# Mutating an antibody Fv against a Segatella copri DUF4248 protein

The starting design is an antibody Fv that sits against helices and neighbouring loops of its target, a DUF4248 domain-containing protein from Segatella copri.

Target sequence: MEKANISSKKEIARLYFPGLDDHQACNGLRRWIKQCVELESKLIQTGYVPKQRSFTPRQLELIFEYLGDPLKV

Starting design: VH: EVQLLQSGAELVRPGALVKLSCKASGFTITDLEIHWVKQRPEQGLEWFGWIFPEYGDTIYDPKFQGKASITADTSSNTAYLQLSSLTSEDTAVYYCAGYLFSVDITVYWGQGTSVTVSS VL: DVLMTQTPLSLPVSLGDQASISCRSSQSLVFGKGTDLLEWYLQKPGQSPKLLIYKVSNRASGVPDRFSGSGSGTDFTLKISRVEAEDLGVYYCFQDLEYPQTFGGGTKLEIK

The two are predicted to dock like this:
């Protein structure tokens, strides 16, 4: 059984916005997704809603593809 | 036509509190991100925070946390900026700017509200 | 904070001249797949700022094609091919990638 098919939005947001607290980091990530219209469109097709608390592996793949991998430069 | 109409000029004493308004017309305010920008007399532009009224999301410049409080009332189609513990350093024109994101970016600016803090 | 450095601070020109304004950021402004979140604003005397260029090179609606933006990463340029009287004012670059968002110090375009 595969582990970690879903990742916490707070954890992902903190990777993109390490200088913000959890609340503001999540706000920043939602804004970045909204700013990237193609990403948001594709995420919506996967069932993404802006207030969700976690991401599926497919959603994370899309996020990393469009916003860049936060663990790489 | 989309407009952001800001409240009138304020002349206030040090230590006071003011609440500035930014009313959207032509769109609902939930279609916009509302950013707040400060401009001191004969100086440049300084961004200090935003709100996305649909969700109530805010981010502040740390230098303005405790000074500025950004809110929105979707029923009145209005964003607000509250400034507290005013000093002469707060004398400025305060702009609201509404970002509309789509394929293109459109930015609507209010006309600015002048705040003068005088003893 | 991302420092935005504009040069020159003042740019005197004659009408009809080409003008070039530089903006350098202290950090890369690349967003996602190579889109840089750099905007240019013009503030005419007594007016609110107005968006000229977004994402480095895209002209906002109603902005004449004599305005062009270029650059990537940390170095950006705004060019005005033939300056007109209506172009006079203060130009600001603005980064919308890192919080807090920051403006450049401004470049005053004026007749000389």
């Amino acid at each position: 059984m595969e582990k970690a098919n879903i990742s916490s939005k707070k954890e992902i947001a903190r990777l993109y916005f390490p200088g913000l607290d959890d609340h503001q980091a999540c706000n920043g990530l939602r804004r970045w997704i909204k700013q990237c219209v193609e990403l948001e469109s594709k995420l919506i097709q996967t069932g993404y809603v802006p207030k969700q608390r976690s991401f599926t592996p497919r959603q994370l793949e899309l996020i990393f593809e469009y916003l860049g991998d936060p663990l790489k430069v | 036509e989309v407009q952001l109409l800001q409240s009138g000029a304020e002349l206030v004493r040090p230590g006071a509190l003011v609440k500035l308004s930014c009313k959207a017309s032509g769109f609902t305010i939930t279609d916009l991100e509302i950013h707040w920008v400060k401009q001191r007399p004969e100086q440049g532009l300084e961004w200090f925070g935003w709100i996305f009224p649909e969700y109530g999301d805010t981010i502040y410049d740390p230098k303005f946390q405790g000074k500025a409080s950004i809110t929105a009332d979707t029923s009145s189609n209005t964003a607000y900026l509250q400034l507290s513990s005013l000093t002469s350093e707060d004398t400025a024109v305060y702009y609201c700017a509404g970002y509309l994101f789509s394929v293109d970016i459109t930015v609507y600016w209010g006309q600015g509200t002048s705040v003068t803090v005088s003893s | 904070d991302v420092l935005m450095t504009q040069t020159p601070l003042s740019l005197p020109v004659s009408l009809g001249d080409q003008a070039s304004i530089s903006c350098r950021s202290s950090q890369s402004l690349v967003f996602g797949k190579g889109t840089d979140l750099l905007e240019w604003y013009l503030q005419k005397p007594g007016q609110s700022p107005k968006l000229l260029i977004y994402k480095v090179s895209n002209r906002a609606s109603g902005v004449p094609d004599r305005f062009s933006g270029s650059g990537s990463g940390t170095d950006f340029t705004l060019k005005i091919s033939r300056v007109e009287a209506e172009d006079l004012g203060v130009y600001y670059c603005f980064q919308d990638l890192e919080y807090p968002q920051t403006f450049g110090g401004g470049t005053k375009l004026e007749i000389k």

Numbering runs sequentially along each chain. Binder residues are marked heavy or light, and all others belong to the target.

Target Arg31 forms salt bridges with heavy Glu33 and light Asp96 and lies against heavy Trp50. CDR-H2 runs along Gln24, Asn27, Arg30 and Lys34, while the light chain covers hydrophobic residues including Phe17, Leu20 and Trp32. All structures and outcomes here are computed predictions, with nothing measured.

## Trial 1: proline in place of heavy Asp57, alanine in place of heavy Phe101

Predicted binding deteriorates sharply versus the running best, which is the starting design. Heavy Asp57 pairs with Arg30, and heavy Phe101 rests on Gln35. The variant has no reliable pose, so the lost charge, lost ring and constrained backbone are only possible causes.

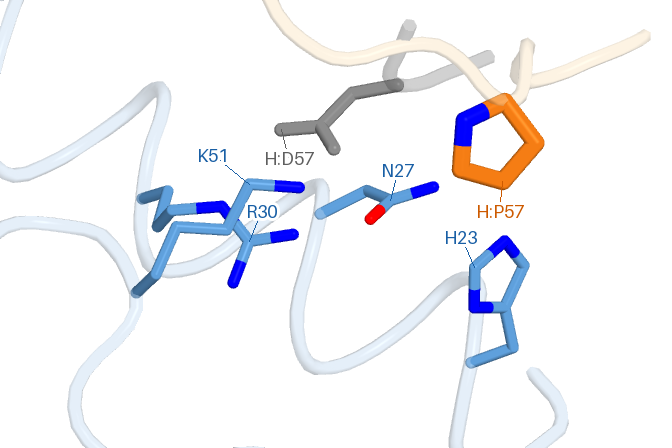
Proline in place of heavy Asp57, overlaid on the earlier pose near Asn27 and Arg30, with the old side chain gray, the new one orange and target residues blue. These views use one predicted model apiece and draw its polar contacts as dashes; some don't hold up in repeat predictions, and the text doesn't count them.

## Trial 2: serine in place of heavy His35, glutamate in place of light Asp96

The binder is now predicted to bind less readily. Beforehand, heavy His35 only grazes Arg31, while light Asp96 pairs with it and hydrogen-bonds to Gln35. The variant's placement is uncertain, leaving the decline unexplained.

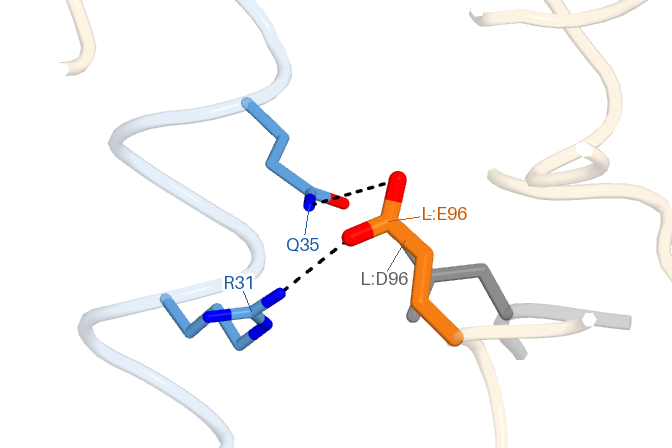
Glutamate in place of light Asp96, with Arg31 and Gln35.

## Trial 3: tyrosine in place of heavy Phe52, glutamate in place of light Asp96

In the prediction, this pair appears neutral, and it is not kept. Heavy Tyr52 adds a hydrogen bond to Lys34. Light Glu96 retains the Arg31 salt bridge but loses the bond to Gln35, and light Phe31 leaves Cys36. The longer acid seems tolerable here, although gains and losses may cancel.

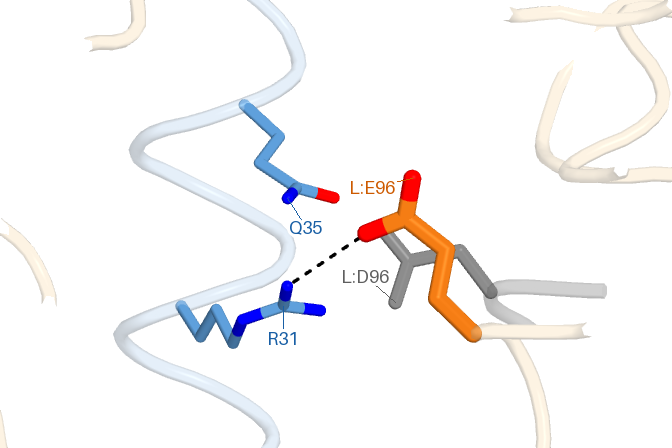
Glutamate in place of light Asp96, beside Arg31 and Gln35.

## Trial 4: alanine in place of heavy Glu33, asparagine in place of heavy Tyr55

This binder is a much weaker predicted hit than the running best. Alanine cannot replace heavy Glu33's salt bridge to Arg31, and asparagine offers less surface than heavy Tyr55 lays against Arg30, Pro50 and Lys51. Either loss could matter, but no dependable pose emerges.

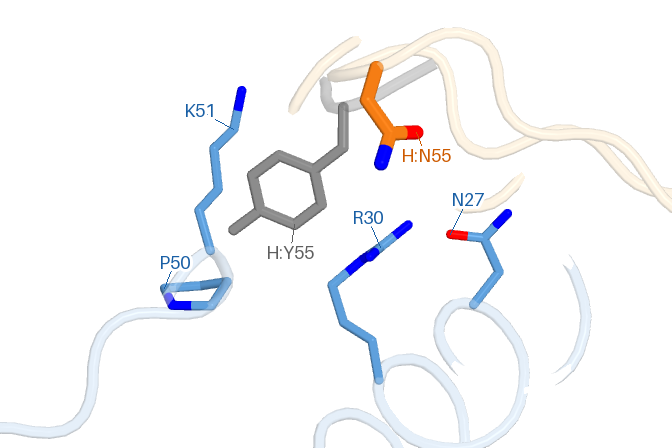
Asparagine in place of heavy Tyr55, with Arg30, Pro50 and Lys51.

## Trial 5: methionine in place of heavy Phe52, leucine in place of light Gly32

After these mutations, predicted affinity is higher, and both are carried forward. Flexible heavy Met52 keeps the ring's contact with Lys34 and also reaches Arg31. Where light Gly32 only skims Tyr66 and Leu67, leucine settles against Tyr16 and Pro70.

Added nonpolar packing plausibly helps, but other contacts shift too: heavy Glu54 gains a salt bridge to Lys34, and light Lys33 trades its Glu65 salt bridge for a hydrogen bond to that residue's backbone.

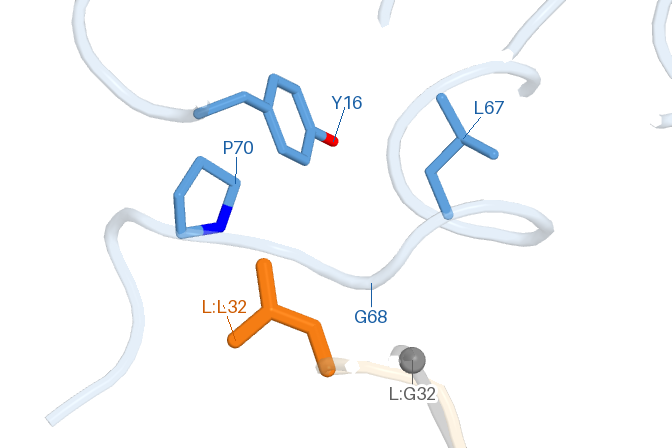
Leucine in place of light Gly32 near Tyr16 and Pro70, with the old binder overlaid on the new pose.

## Trial 6: lysine in place of both heavy Glu54 and light Leu37

Predicted binding goes up, and both lysines join the running best. Light Lys37 hydrogen-bonds to Gln35, whereas the leucine has no lasting target contact. However, it also brings positive charge near Arg31, and heavy Lys54 gives up the Lys34 salt bridge. The new bond may help, but the contacts do not fully explain the gain.

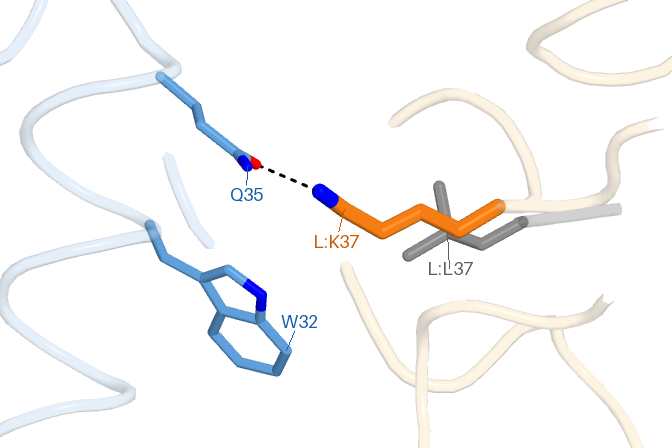
Lysine in place of light Leu37, with Trp32 and Gln35.

## Trial 7: asparagine in place of heavy Leu100, phenylalanine in place of light Tyr99

Modelled binding deteriorates greatly versus the running best. Light Tyr99 lies against Phe17 and Leu20 and hydrogen-bonds to Arg31; phenylalanine keeps only the Phe17 contact. This suggests that the hydroxyl matters. Heavy position 100 has no steady target contact in either form, though its mutation could disturb CDR-H3.

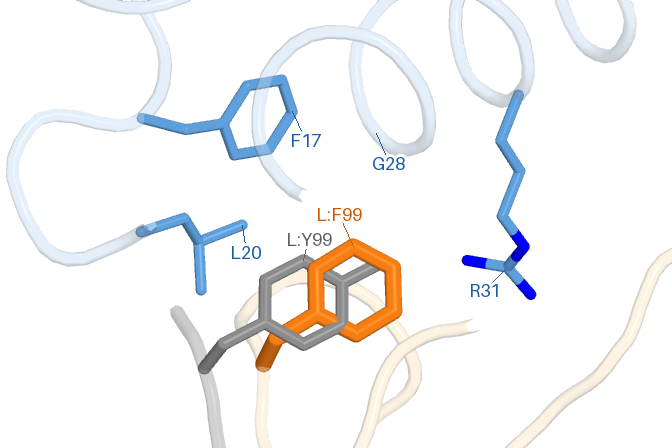
Phenylalanine in place of light Tyr99, with Phe17, Leu20 and Arg31.

## Trial 8: alanine in place of light Leu32, glutamate in place of light Asp96

The binder is now expected to bind less readily. Light Ala32 loses the leucine's contact with Tyr16 and merely brushes Leu67 and Gly68, while light Glu96 preserves the Arg31 salt bridge. Reduced packing is a likely cause, although polar contacts to Lys51 and Glu65 also disappear elsewhere.

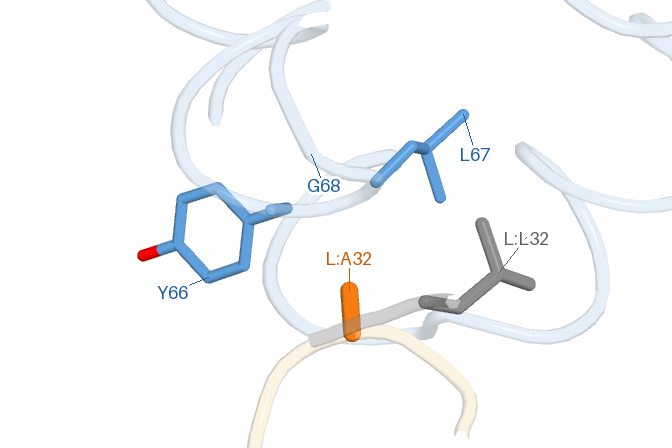
Alanine in place of light Leu32 near Leu67 and Gly68, with the old binder overlaid on the new pose.

## Trial 9: leucine in place of light Phe31, threonine in place of light Tyr99

This pair appears to compromise predicted binding severely. Light position 31 shifts from Tyr16 to Trp32 and Leu67. Light Thr99 keeps Leu20 but loses Phe17 and the Arg31 hydrogen bond. Threonine has a hydroxyl, but probably lacks the reach to use it as tyrosine does.

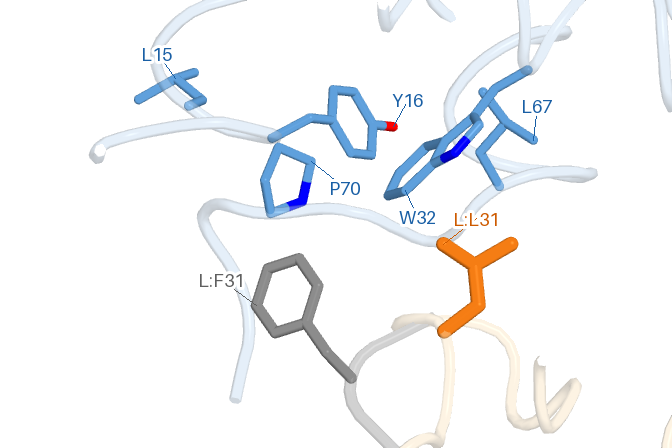
Leucine in place of light Phe31, with Tyr16, Trp32 and Leu67.

## Trial 10: glutamine in place of heavy Trp50, tyrosine in place of light Gln101

The result is a far weaker computed hit than the running best. Heavy Trp50 presents a broad ring to Asn27 and Arg31, while light Gln101 scarcely reaches Arg31. Removing one ring may cost packing and adding another may crowd the site, but the variant cannot be placed reliably.

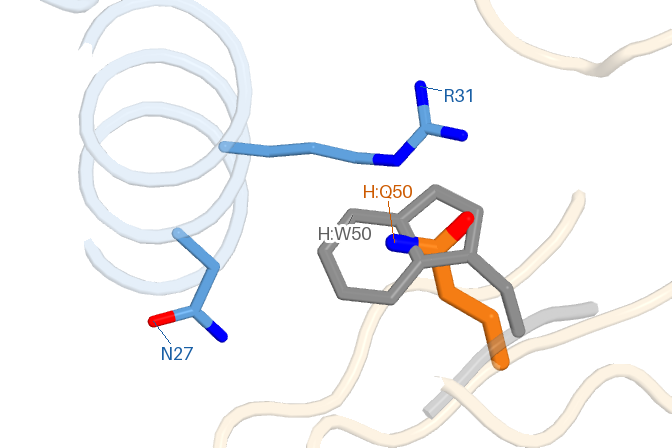
Glutamine in place of heavy Trp50, with Asn27 and Arg31.

## Trial 11: methionine in place of heavy Tyr55, isoleucine in place of light Gly34

With these mutations, modelled affinity is higher, and both are kept. Heavy Met55 retains contact with Arg30 and Pro50 and regains the Lys51 packing lost in trial 5. Light Ile34 meets Trp32, where glycine offers no steady contact. Both side chains plausibly improve the nonpolar fit, though their contributions cannot be separated.

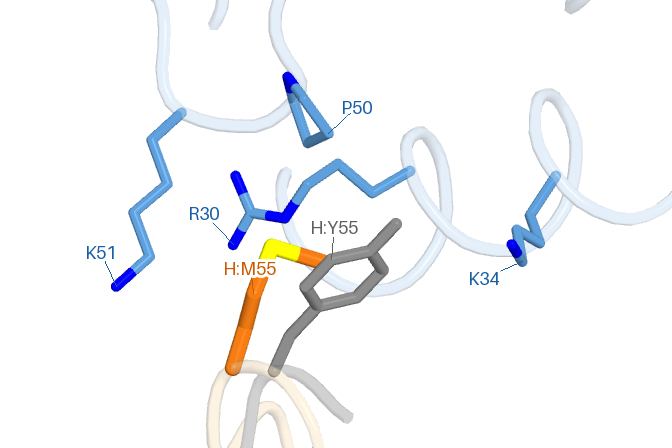
Methionine in place of heavy Tyr55, with Arg30, Pro50 and Lys51.

## Trial 12: tyrosine in place of heavy Asp57, valine in place of light Phe31

Predicted binding goes down steeply. Heavy Tyr57 touches Asn27 and Arg30 but cannot form the aspartate's salt bridge. Light Val31 loses the ring's contacts with Tyr16 and Trp32 and only grazes Leu67. The lost charge and the lost bulk may both contribute.

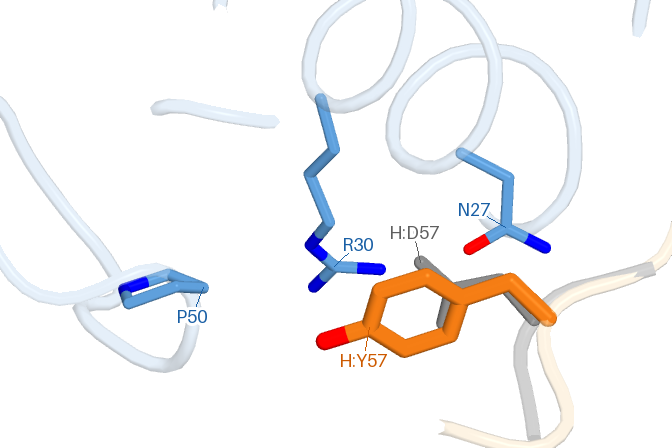
Tyrosine in place of heavy Asp57, with Asn27 and Arg30.

## Trial 13: serine in place of heavy Glu33, glutamate in place of heavy Lys54

Computed binding deteriorates drastically versus the running best, and no trustworthy pose emerges. Heavy Lys54 has no stable target contact, and glutamate there is tolerated in earlier designs. Suspicion therefore falls mainly on losing heavy Glu33's salt bridge to Arg31.

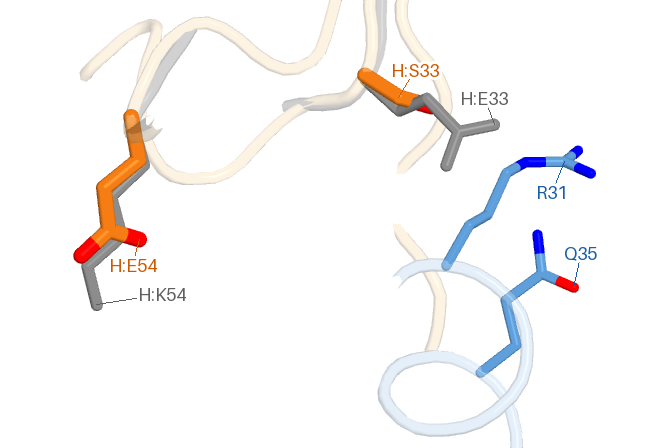
Serine in place of heavy Glu33 and glutamate in place of heavy Lys54, overlaid on the earlier pose with Arg31 and Gln35.

## Trial 14: tyrosine in place of heavy Trp50, phenylalanine in place of light Ile34

The binder is now predicted to bind far less readily. The mutations shrink the ring against Asn27 and Arg31 and enlarge the side chain against Trp32. Shape may matter as much as chemical class at these sites, but with the pose unresolved, that remains conjecture.

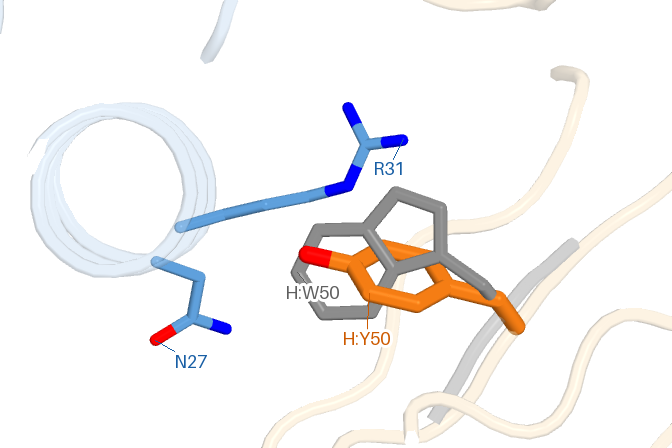
Tyrosine in place of heavy Trp50, overlaid on the earlier pose with Asn27 and Arg31.

## Trial 15: glycine in place of light Leu32, arginine in place of light Ile34

In the prediction, this pair appears to compromise binding. In the running best, light Leu32 contacts Tyr16, Gly68, Asp69, Pro70 and Val73; glycine only skims Leu67 and Gly68. Light Arg34 meets Leu67 instead of Trp32, and light Lys33 loses its backbone hydrogen bond to Leu67. The two hydrophobic residues may help seat the whole loop.

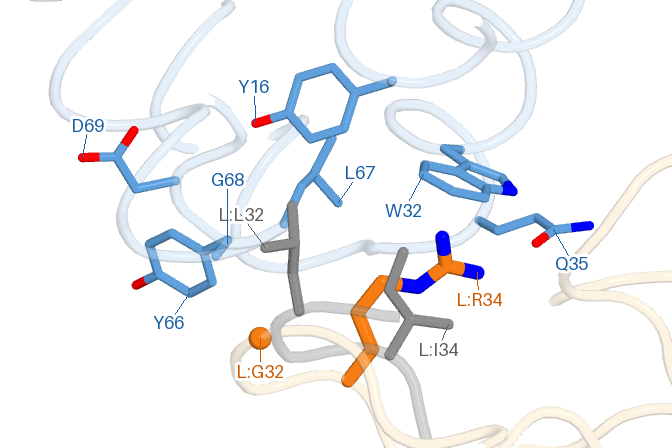
Glycine in place of light Leu32 and arginine in place of light Ile34, with Tyr16, Trp32, Leu67 and Gly68.

## Trial 16: asparagine in place of light Asp96, lysine in place of light Tyr99

This binder is a much weaker predicted hit than the running best. Both original residues engage Arg31, and light Tyr99 also covers Phe17 and Leu20. The new pose is uncertain, but removing an acid and adding a positive charge probably suits the arginine poorly.

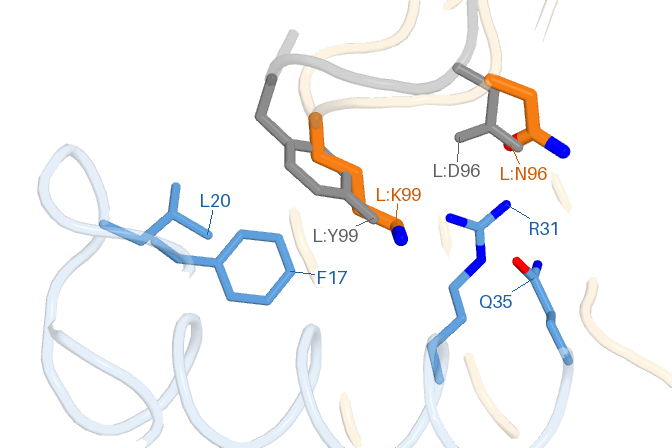
Asparagine in place of light Asp96 and lysine in place of light Tyr99, overlaid on the earlier pose with Phe17, Leu20 and Arg31.

## The final design and what the target wants

The overall best is the design from trial 11, predicted to bind far better than the start, with a confidently modelled interface. It carries heavy Met52, Lys54 and Met55, and light Leu32, Ile34 and Lys37.

Final design: VH: EVQLLQSGAELVRPGALVKLSCKASGFTITDLEIHWVKQRPEQGLEWFGWIMPKMGDTIYDPKFQGKASITADTSSNTAYLQLSSLTSEDTAVYYCAGYLFSVDITVYWGQGTSVTVSS VL: DVLMTQTPLSLPVSLGDQASISCRSSQSLVFLKITDKLEWYLQKPGQSPKLLIYKVSNRASGVPDRFSGSGSGTDFTLKISRVEAEDLGVYYCFQDLEYPQTFGGGTKLEIK

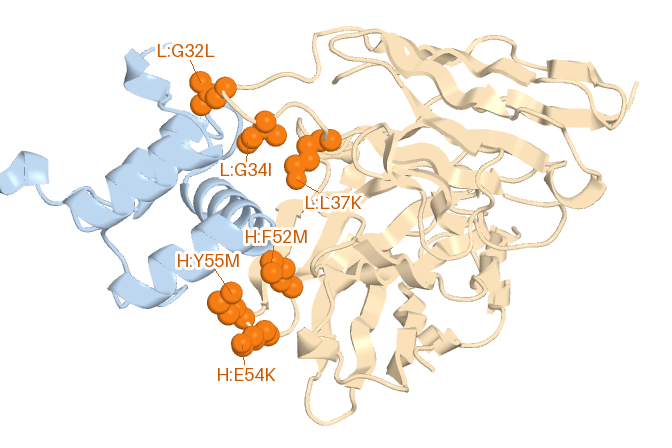
The final complex, with the target pale blue, the binder pale orange and side chains that differ from the start as orange spheres.

Because mutations come in pairs, preferences at single positions are inferences. The predictions favor surrounding target Arg31 with acids at heavy 33 and light 96, tryptophan at heavy 50, and tyrosine at light 99, whose ring also covers Phe17 and Leu20. They favor aspartate at heavy 57 for Arg30.

Around that core, they favor nonpolar packing: methionines at heavy 52 and 55 along the target's long basic side chains, and light Phe31, Leu32 and Ile34 against target Tyr16, Trp32 and the C-terminal loop. Light Lys37 supplies a hydrogen bond to target Gln35, while an acid at heavy 54 seems dispensable.

The predictions argue against neutralizing the acids that face Arg30 and Arg31, trimming CDR-L1's hydrophobic side chains, or assuming that a similar aromatic can stand in for heavy Trp50 or light Tyr99.